The target was a SpoIIAA-like protein from Alteromonadaceae.

Target sequence: MVRRFSMHGSLSVAVEGRVLVLSGSGPWNSESLQLTDVSIMQQVQALYGSPWGVLGLFSGEAVYVPEAIQKLQKQVSHELKLGRVATAVVLKNVEAPRLSKYQFELIYGSEGHNVAFFEDETAARHWLQTELAAAQSDSRFQA

Starting minibinder sequence: SEETERGKAEIRRAFERQADLFLRQARAQGPAAGVSDDEVELGRRILERQFERYLRAYARAMAQQ

Structure prediction before any mutation:
Amino acid sequence: MVRRFSMHGSLSVAVEGRVLVLSGSGPWNSESLQLTDVSIMQQVQALYGSPWGVLGLFSGEAVYVPEAIQKLQKQVSHELKLGRVATAVVLKNVEAPRLSKYQFELIYGSEGHNVAFFEDETAARHWLQTELAAAQSDSRFQA
Amino acid sequence: SEETERGKAEIRRAFERQADLFLRQARAQGPAAGVSDDEVELGRRILERQFERYLRAYARAMAQQ
Repeated sequence: MVRRFSMHGSLSVAVEGRVLVLSGSGPWNSESLQLTDVSIMQQVQALYGSPWGVLGLFSGEAVYVPEAIQKLQKQVSHELKLGRVATAVVLKNVEAPRLSKYQFELIYGSEGHNVAFFEDETAARHWLQTELAAAQSDSRFQA
Repeated sequence: SEETERGKAEIRRAFERQADLFLRQARAQGPAAGVSDDEVELGRRILERQFERYLRAYARAMAQQ
């Protein structure tokens, strides 16, 4: 377990079915990227190998510090191989919403990953379930 | 200490390079994404505030050994 000066204080992590839910108000650094709760780590690992999605619920100063960008891009690239098929980002009451959207597109969208942005959490969750259902149908024909 | 001050200086240089790169790219590509110059400046201030917090935590951690 590696810590620098803060834990997940501004970033909460939970697993809800096939969706990894991230929520917080940034700004986030390299420590915010690390899971330190063993139970959460096990739940996340249980998602791997079949289609899963990510829901980001972000507000406030919702940006990552620049040194985290490359680490996040590598993490996302790896997760695409582990079944991450869609990412929904909800931006609500964000100070610089277009800058946050630009950064998240830079991080998540670099390899053609399926990323969508919403102001409404219900719409984001519905979209994710649609994408997950489509991905599971494809995986069924390939197994 | 001198090691702490050298560490802070090195971290600051790295932060400044990465922040400048990110914000310059946001400014250059931002009109297509709707990112205004005001939002780029706000982003710079947000990142600087976070960086100052990080430096203080770094210095405290180094002092504790």

The structures and binding effects reported here, however plausible, are computed predictions, not measurements.

## Design 1: position 46

Leucine was placed at binder Ile46, a helix 2 residue that rested against target Glu61. Grafting this change onto the starting design loosened its predicted grip. No reliable pose emerged, but since the two residues are isomers, side-chain shape probably mattered.

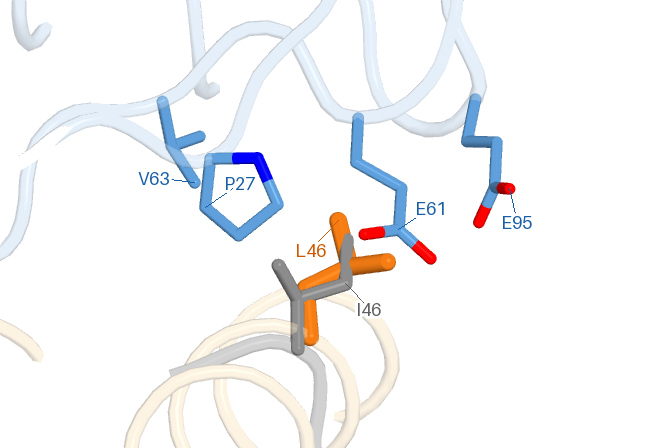
Leucine (orange) in place of binder Ile46 (gray), with target Pro27, Glu61, Val63 and Glu95 (blue). The close-ups each come from a single predicted structure, whose polar contacts are dashed; some don't hold up in repeat predictions, and the text doesn't count them.

## Design 2: position 39

Tryptophan replaced binder Glu39 in helix 2, which touched target Ala96, formed a salt bridge with Arg98 and hydrogen-bonded to the Leu99 backbone. The prediction flagged a large affinity loss. The pose was uncertain, though a bulky, neutral ring presumably could not replace the charge pairing.

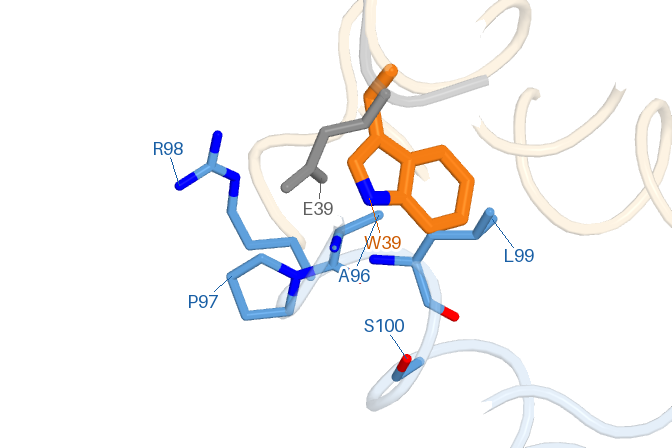
Tryptophan in place of Glu39, overlaid on the earlier pose beside target Ala96, Arg98 and Leu99.

## Design 3: position 57

Asparagine took the place of binder Ala57, which met target Phe5 from helix 2. The change was predicted to leave complex formation essentially unaffected and was not kept. Asn57 touched target Met7 instead, suggesting an even trade.

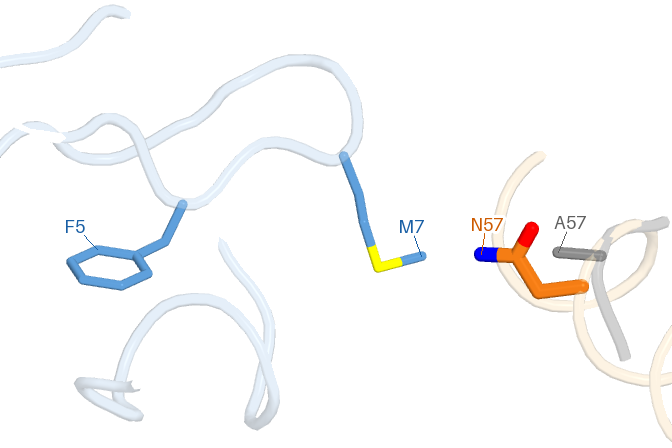
Asparagine in place of Ala57, with target Phe5 and Met7.

## Design 4: position 39

This design had proline in place of binder Glu39, the partner of target Arg98. Introduced into the starting design, it produced a large loss in predicted binding. No dependable pose was obtained. Proline can disrupt helices, but the similar result with tryptophan pointed to the missing carboxylate.

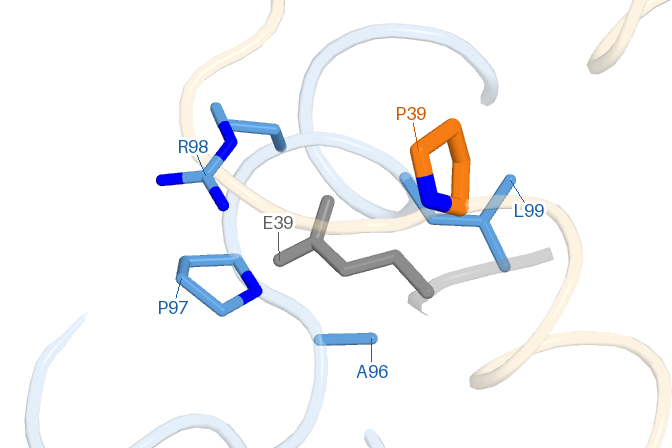
Proline in place of Glu39, overlaid on the earlier pose beside target Ala96, Arg98 and Leu99.

## Design 5: positions 14 and 50

The binder received glutamate in place of Ala14 (helix 1), which had no stable contact, and glycine in place of Gln50 (helix 2), which touched target Pro27 and Val65. The pair tightened the predicted grip, giving the best design so far.

Glu14 made no lasting contact, and Gly50 only grazed the glutamine's partners. Binder Phe15 gained target Pro66, binder Ile46 gained target Val63, and binder Arg53 hydrogen-bonded to the target's Pro27 backbone, while contacts with target Ile69 and the Leu99 backbone lapsed. Glycine may have allowed a closer approach, although neither change was tested alone.

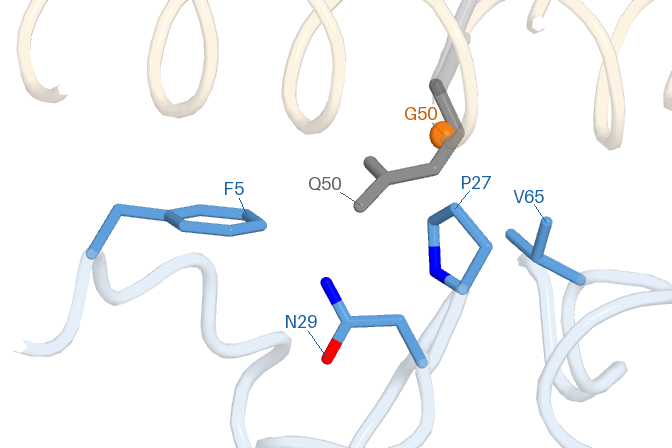
Glycine in place of Gln50, with target Phe5, Pro27, Asn29 and Val65.

## Design 6: position 50

Valine replaced the binder's new Gly50, which lightly touched target Pro27 and Val65. An affinity loss was predicted. Val50 lay against target Pro27, while binder Ile46 lost target Pro27 and Val63 and binder Arg53 lost its backbone hydrogen bond. Despite new contacts elsewhere, valine, like glutamine, probably took up too much room.

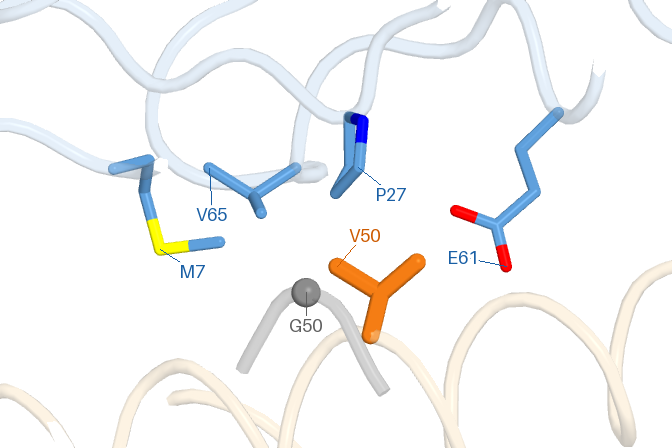
Valine in place of Gly50, with target Met7, Pro27, Glu61 and Val65.

## Design 7: positions 18 and 47

Asparagine replaced binder Gln18 (helix 1), which touched target Pro66, and phenylalanine replaced binder Leu47 (helix 2), which touched target Val63 and Pro66. Together they left predicted complex formation about the same and were not kept. Asn18 only brushed Pro66, whereas Phe47 added target Val65, so opposing effects may have cancelled.

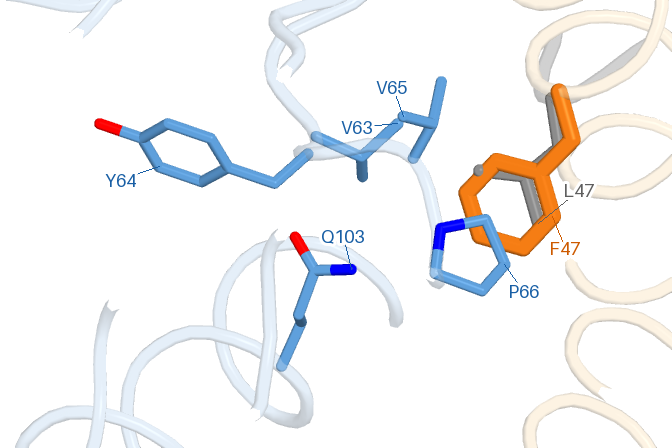
Phenylalanine in place of Leu47, with target Val63, Val65 and Pro66.

## Design 8: position 46

Valine was tried in place of binder Ile46, which now contacted target Pro27, Glu61 and Val63. Introduced into the best design so far, it produced a loss in computed binding. Val46 kept Glu61 and reached target Glu95 but lost both nonpolar partners, probably because it was too short.

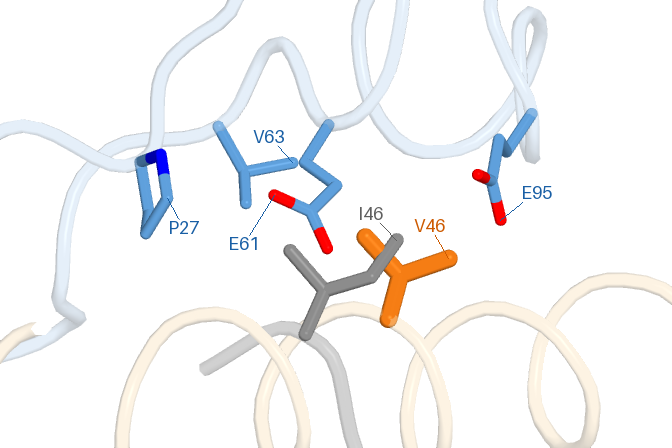
Valine in place of Ile46, with target Pro27, Glu61, Val63 and Glu95.

## Design 9: positions 18 and 46

Isoleucine replaced binder Gln18, next to target Pro66, and glutamate replaced binder Ile46, next to target Pro27, Glu61 and Val63. Grafting both onto the best design so far greatly loosened its modelled grip. The pose was unresolved. Repulsion between binder Glu46 and target Glu61 was a plausible cause, but the two changes could not be separated.

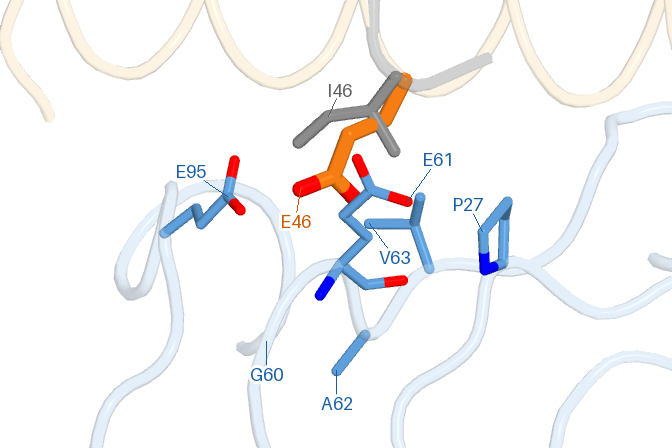
Glutamate in place of Ile46, overlaid on the earlier pose beside target Pro27, Glu61, Val63 and Glu95.

## Design 10: position 11

Methionine replaced binder Ile11, a helix 1 residue without stable target contact. The prediction flagged an affinity gain, and this became the best design so far. Met11 also made no lasting contact. Binder Glu39 regained its hydrogen bond to the target's Leu99 backbone, but it had also done so in designs 7 and 8 without a gain, so the contacts gave no clear explanation.

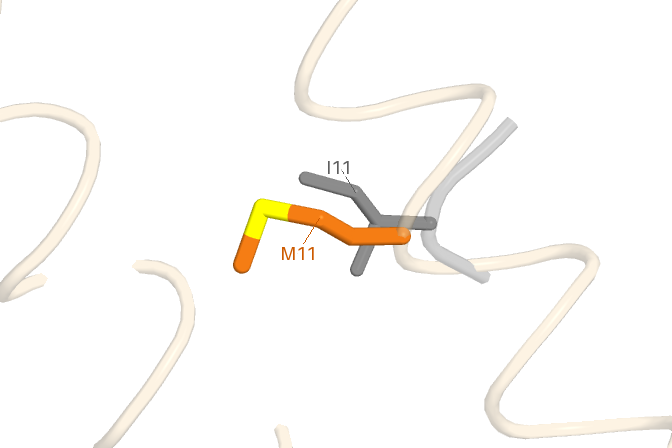
Methionine in place of Ile11, with no target residue near enough to draw.

## Design 11: position 10

This design had phenylalanine in place of binder Glu10, in helix 1 and without a steady target partner. The change was predicted to disfavor complex formation. Phe10 found no partner either, and the contacts did not explain the loss.

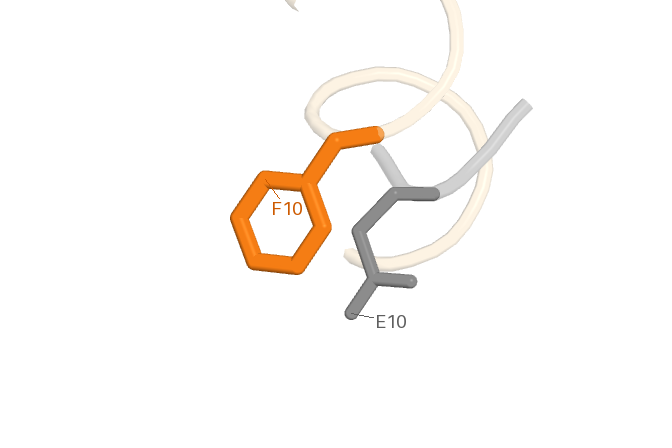
Phenylalanine in place of Glu10, with no target residue near enough to draw.

## Design 12: position 22

Tyrosine replaced binder Phe22 in helix 1, which sat among target Leu99, Tyr102, Gln103 and Leu106. In the best design so far, it reduced predicted binding. Tyr22 kept those neighbors, added target Ile69 and hydrogen-bonded to Gln103, while binder Glu39 lost its backbone bond. The new bond may not have repaid the cost of placing a hydroxyl in largely nonpolar surroundings.

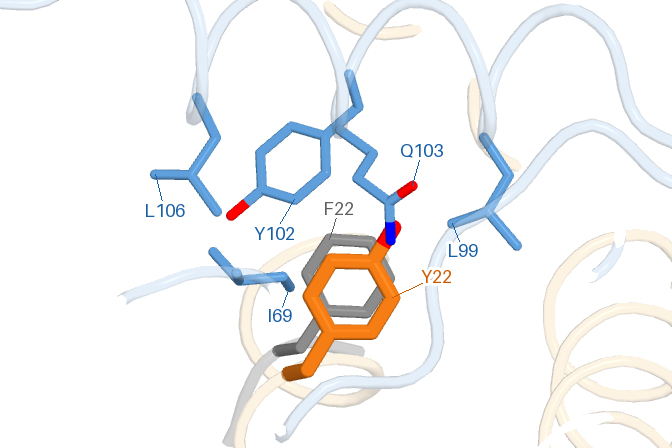
Tyrosine in place of Phe22, with target Ile69, Leu99, Tyr102, Gln103 and Leu106.

## Design 13: position 42

Glycine replaced binder Leu42 in helix 2, which lay against target Glu95 and Ala96. This loosened the predicted grip of the best design so far. Gly42 held neither contact, although binder Arg49 gained a salt bridge to Glu95. Lost packing and a more flexible helix were likely causes.

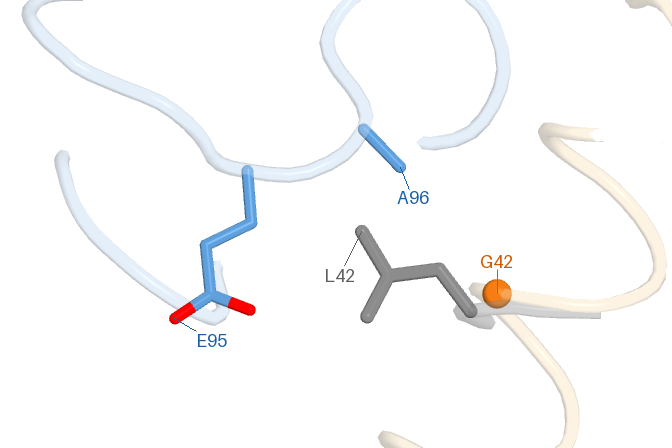
Glycine in place of Leu42, with target Glu95 and Ala96.

## Design 14: position 15

Tryptophan was tried in place of binder Phe15 in helix 1, which touched target Val65 and Pro66. The computation flagged an affinity loss. Trp15 made no stable contact, and binder Ile46 lost target Pro27 and Val63, suggesting that the larger ring fitted poorly.

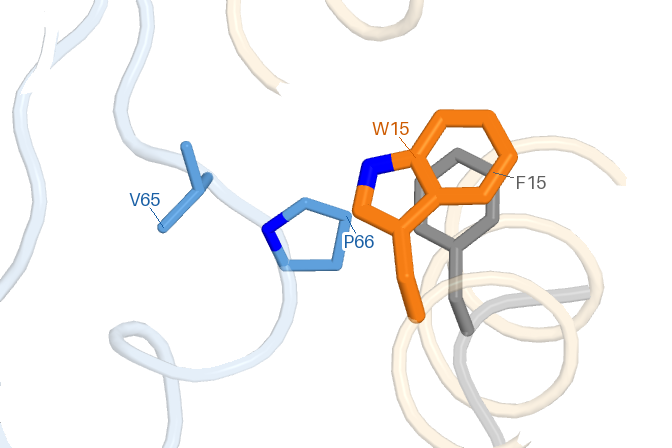
Tryptophan in place of Phe15, with target Val65 and Pro66.

## Design 15: positions 10 and 29

Binder helix 1 received phenylalanine in place of Glu10, which had no steady partner, and asparagine in place of Gln29, which grazed target Tyr102. The pair was predicted to disfavor complex formation. Phe10 stayed unengaged, while Asn29 packed against Tyr102 and hydrogen-bonded to it. Phe10 had been unfavorable alone and could have accounted for the loss.

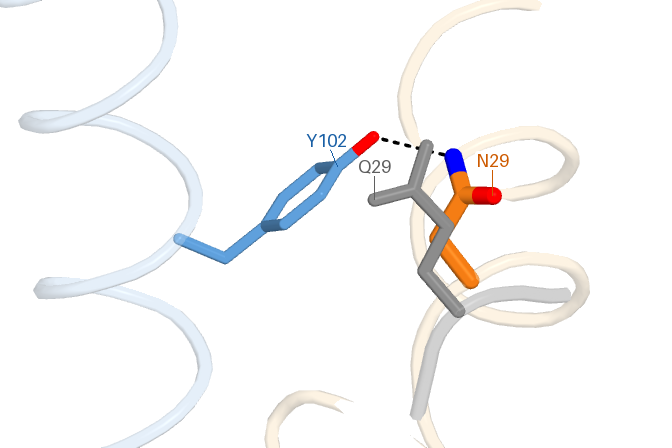
Asparagine in place of Gln29, with target Tyr102.

## Design 16: positions 8 and 14

Methionine replaced binder Lys8 and proline replaced binder Glu14, both in helix 1 without stable target contact. Introduced into the best design so far, they produced little net change in predicted binding and were not kept. Neither engaged the target. New salt bridges from binder Arg49 and Arg53 to target Glu95 and Glu61, respectively, may have offset packing lost by binder Phe15 and Ile46.

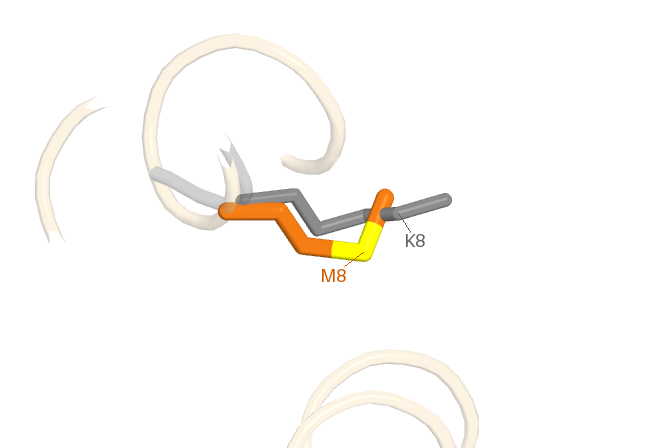
Methionine in place of Lys8, with the old binder overlaid on the new pose and no target residue near enough to draw.

## Design 17: position 23

Glutamate replaced binder Leu23 in helix 1, which rested on target Leu99. Grafting it onto the best design so far greatly improved the predicted grip, and it was kept.

Glu23 made no stable contact, but the pose shifted. Binder Gln18 and Leu21 gained target Val65 and Pro66, respectively, while binder Phe15 lost both. Binder Phe22 left target Tyr102, and binder Glu14 approached the like-charged target Glu67. Exchanging a nonpolar contact for a charge may have favored a different seating, though no single contact explained the gain.

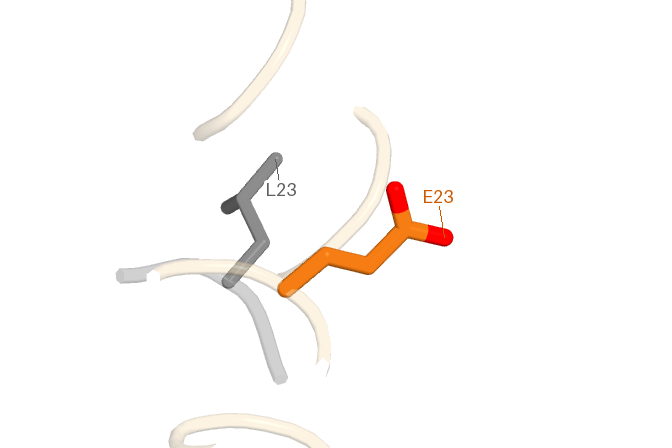
Glutamate in place of Leu23, with the old binder overlaid on the new pose and no target residue near enough to draw.

## Final design and target preferences

Design 17 was best overall and was predicted to bind far better than the start. It carried methionine in place of Ile11, glutamate in place of both Ala14 and Leu23, and glycine in place of Gln50.

Final sequence: SEETERGKAEMRREFERQADLFERQARAQGPAAGVSDDEVELGRRILERGFERYLRAYARAMAQQ

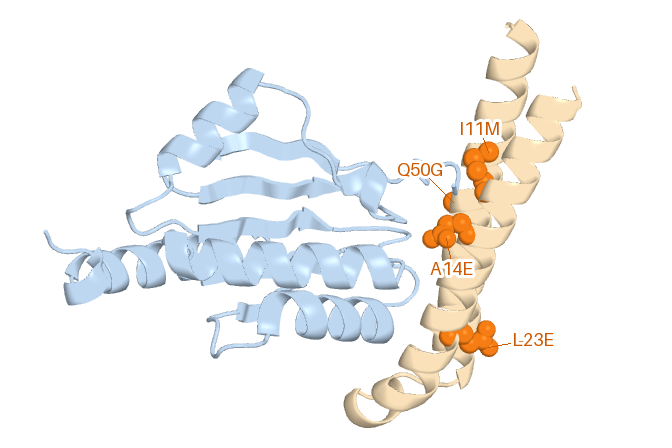
The final complex, with the target pale blue, the binder pale orange and side chains differing from the start as orange spheres.

On binder helix 2, the predictions favored glutamate at 39 beside target Arg98, leucine at 42 against target Ala96, isoleucine at 46 across target Pro27, Glu61 and Val63, and minimal bulk at 50. In the confidently modelled final complex, binder Arg49 and Arg53 also paired with target Glu61, binder Leu47 met target Val63 and Val65, and binder Phe51 and Tyr54 covered target Phe5.

On helix 1, they favored methionine at 11, which finally reached target Arg3 and Phe5, phenylalanine at 22 against target Leu99, and glutamate over leucine at 23. They argued against removing the binder's Glu39 carboxylate or Leu42 side chain, reshaping Ile46, filling position 50, enlarging Phe15, adding a hydroxyl to Phe22 or placing phenylalanine at 10, although all of these were tested before the pose shifted.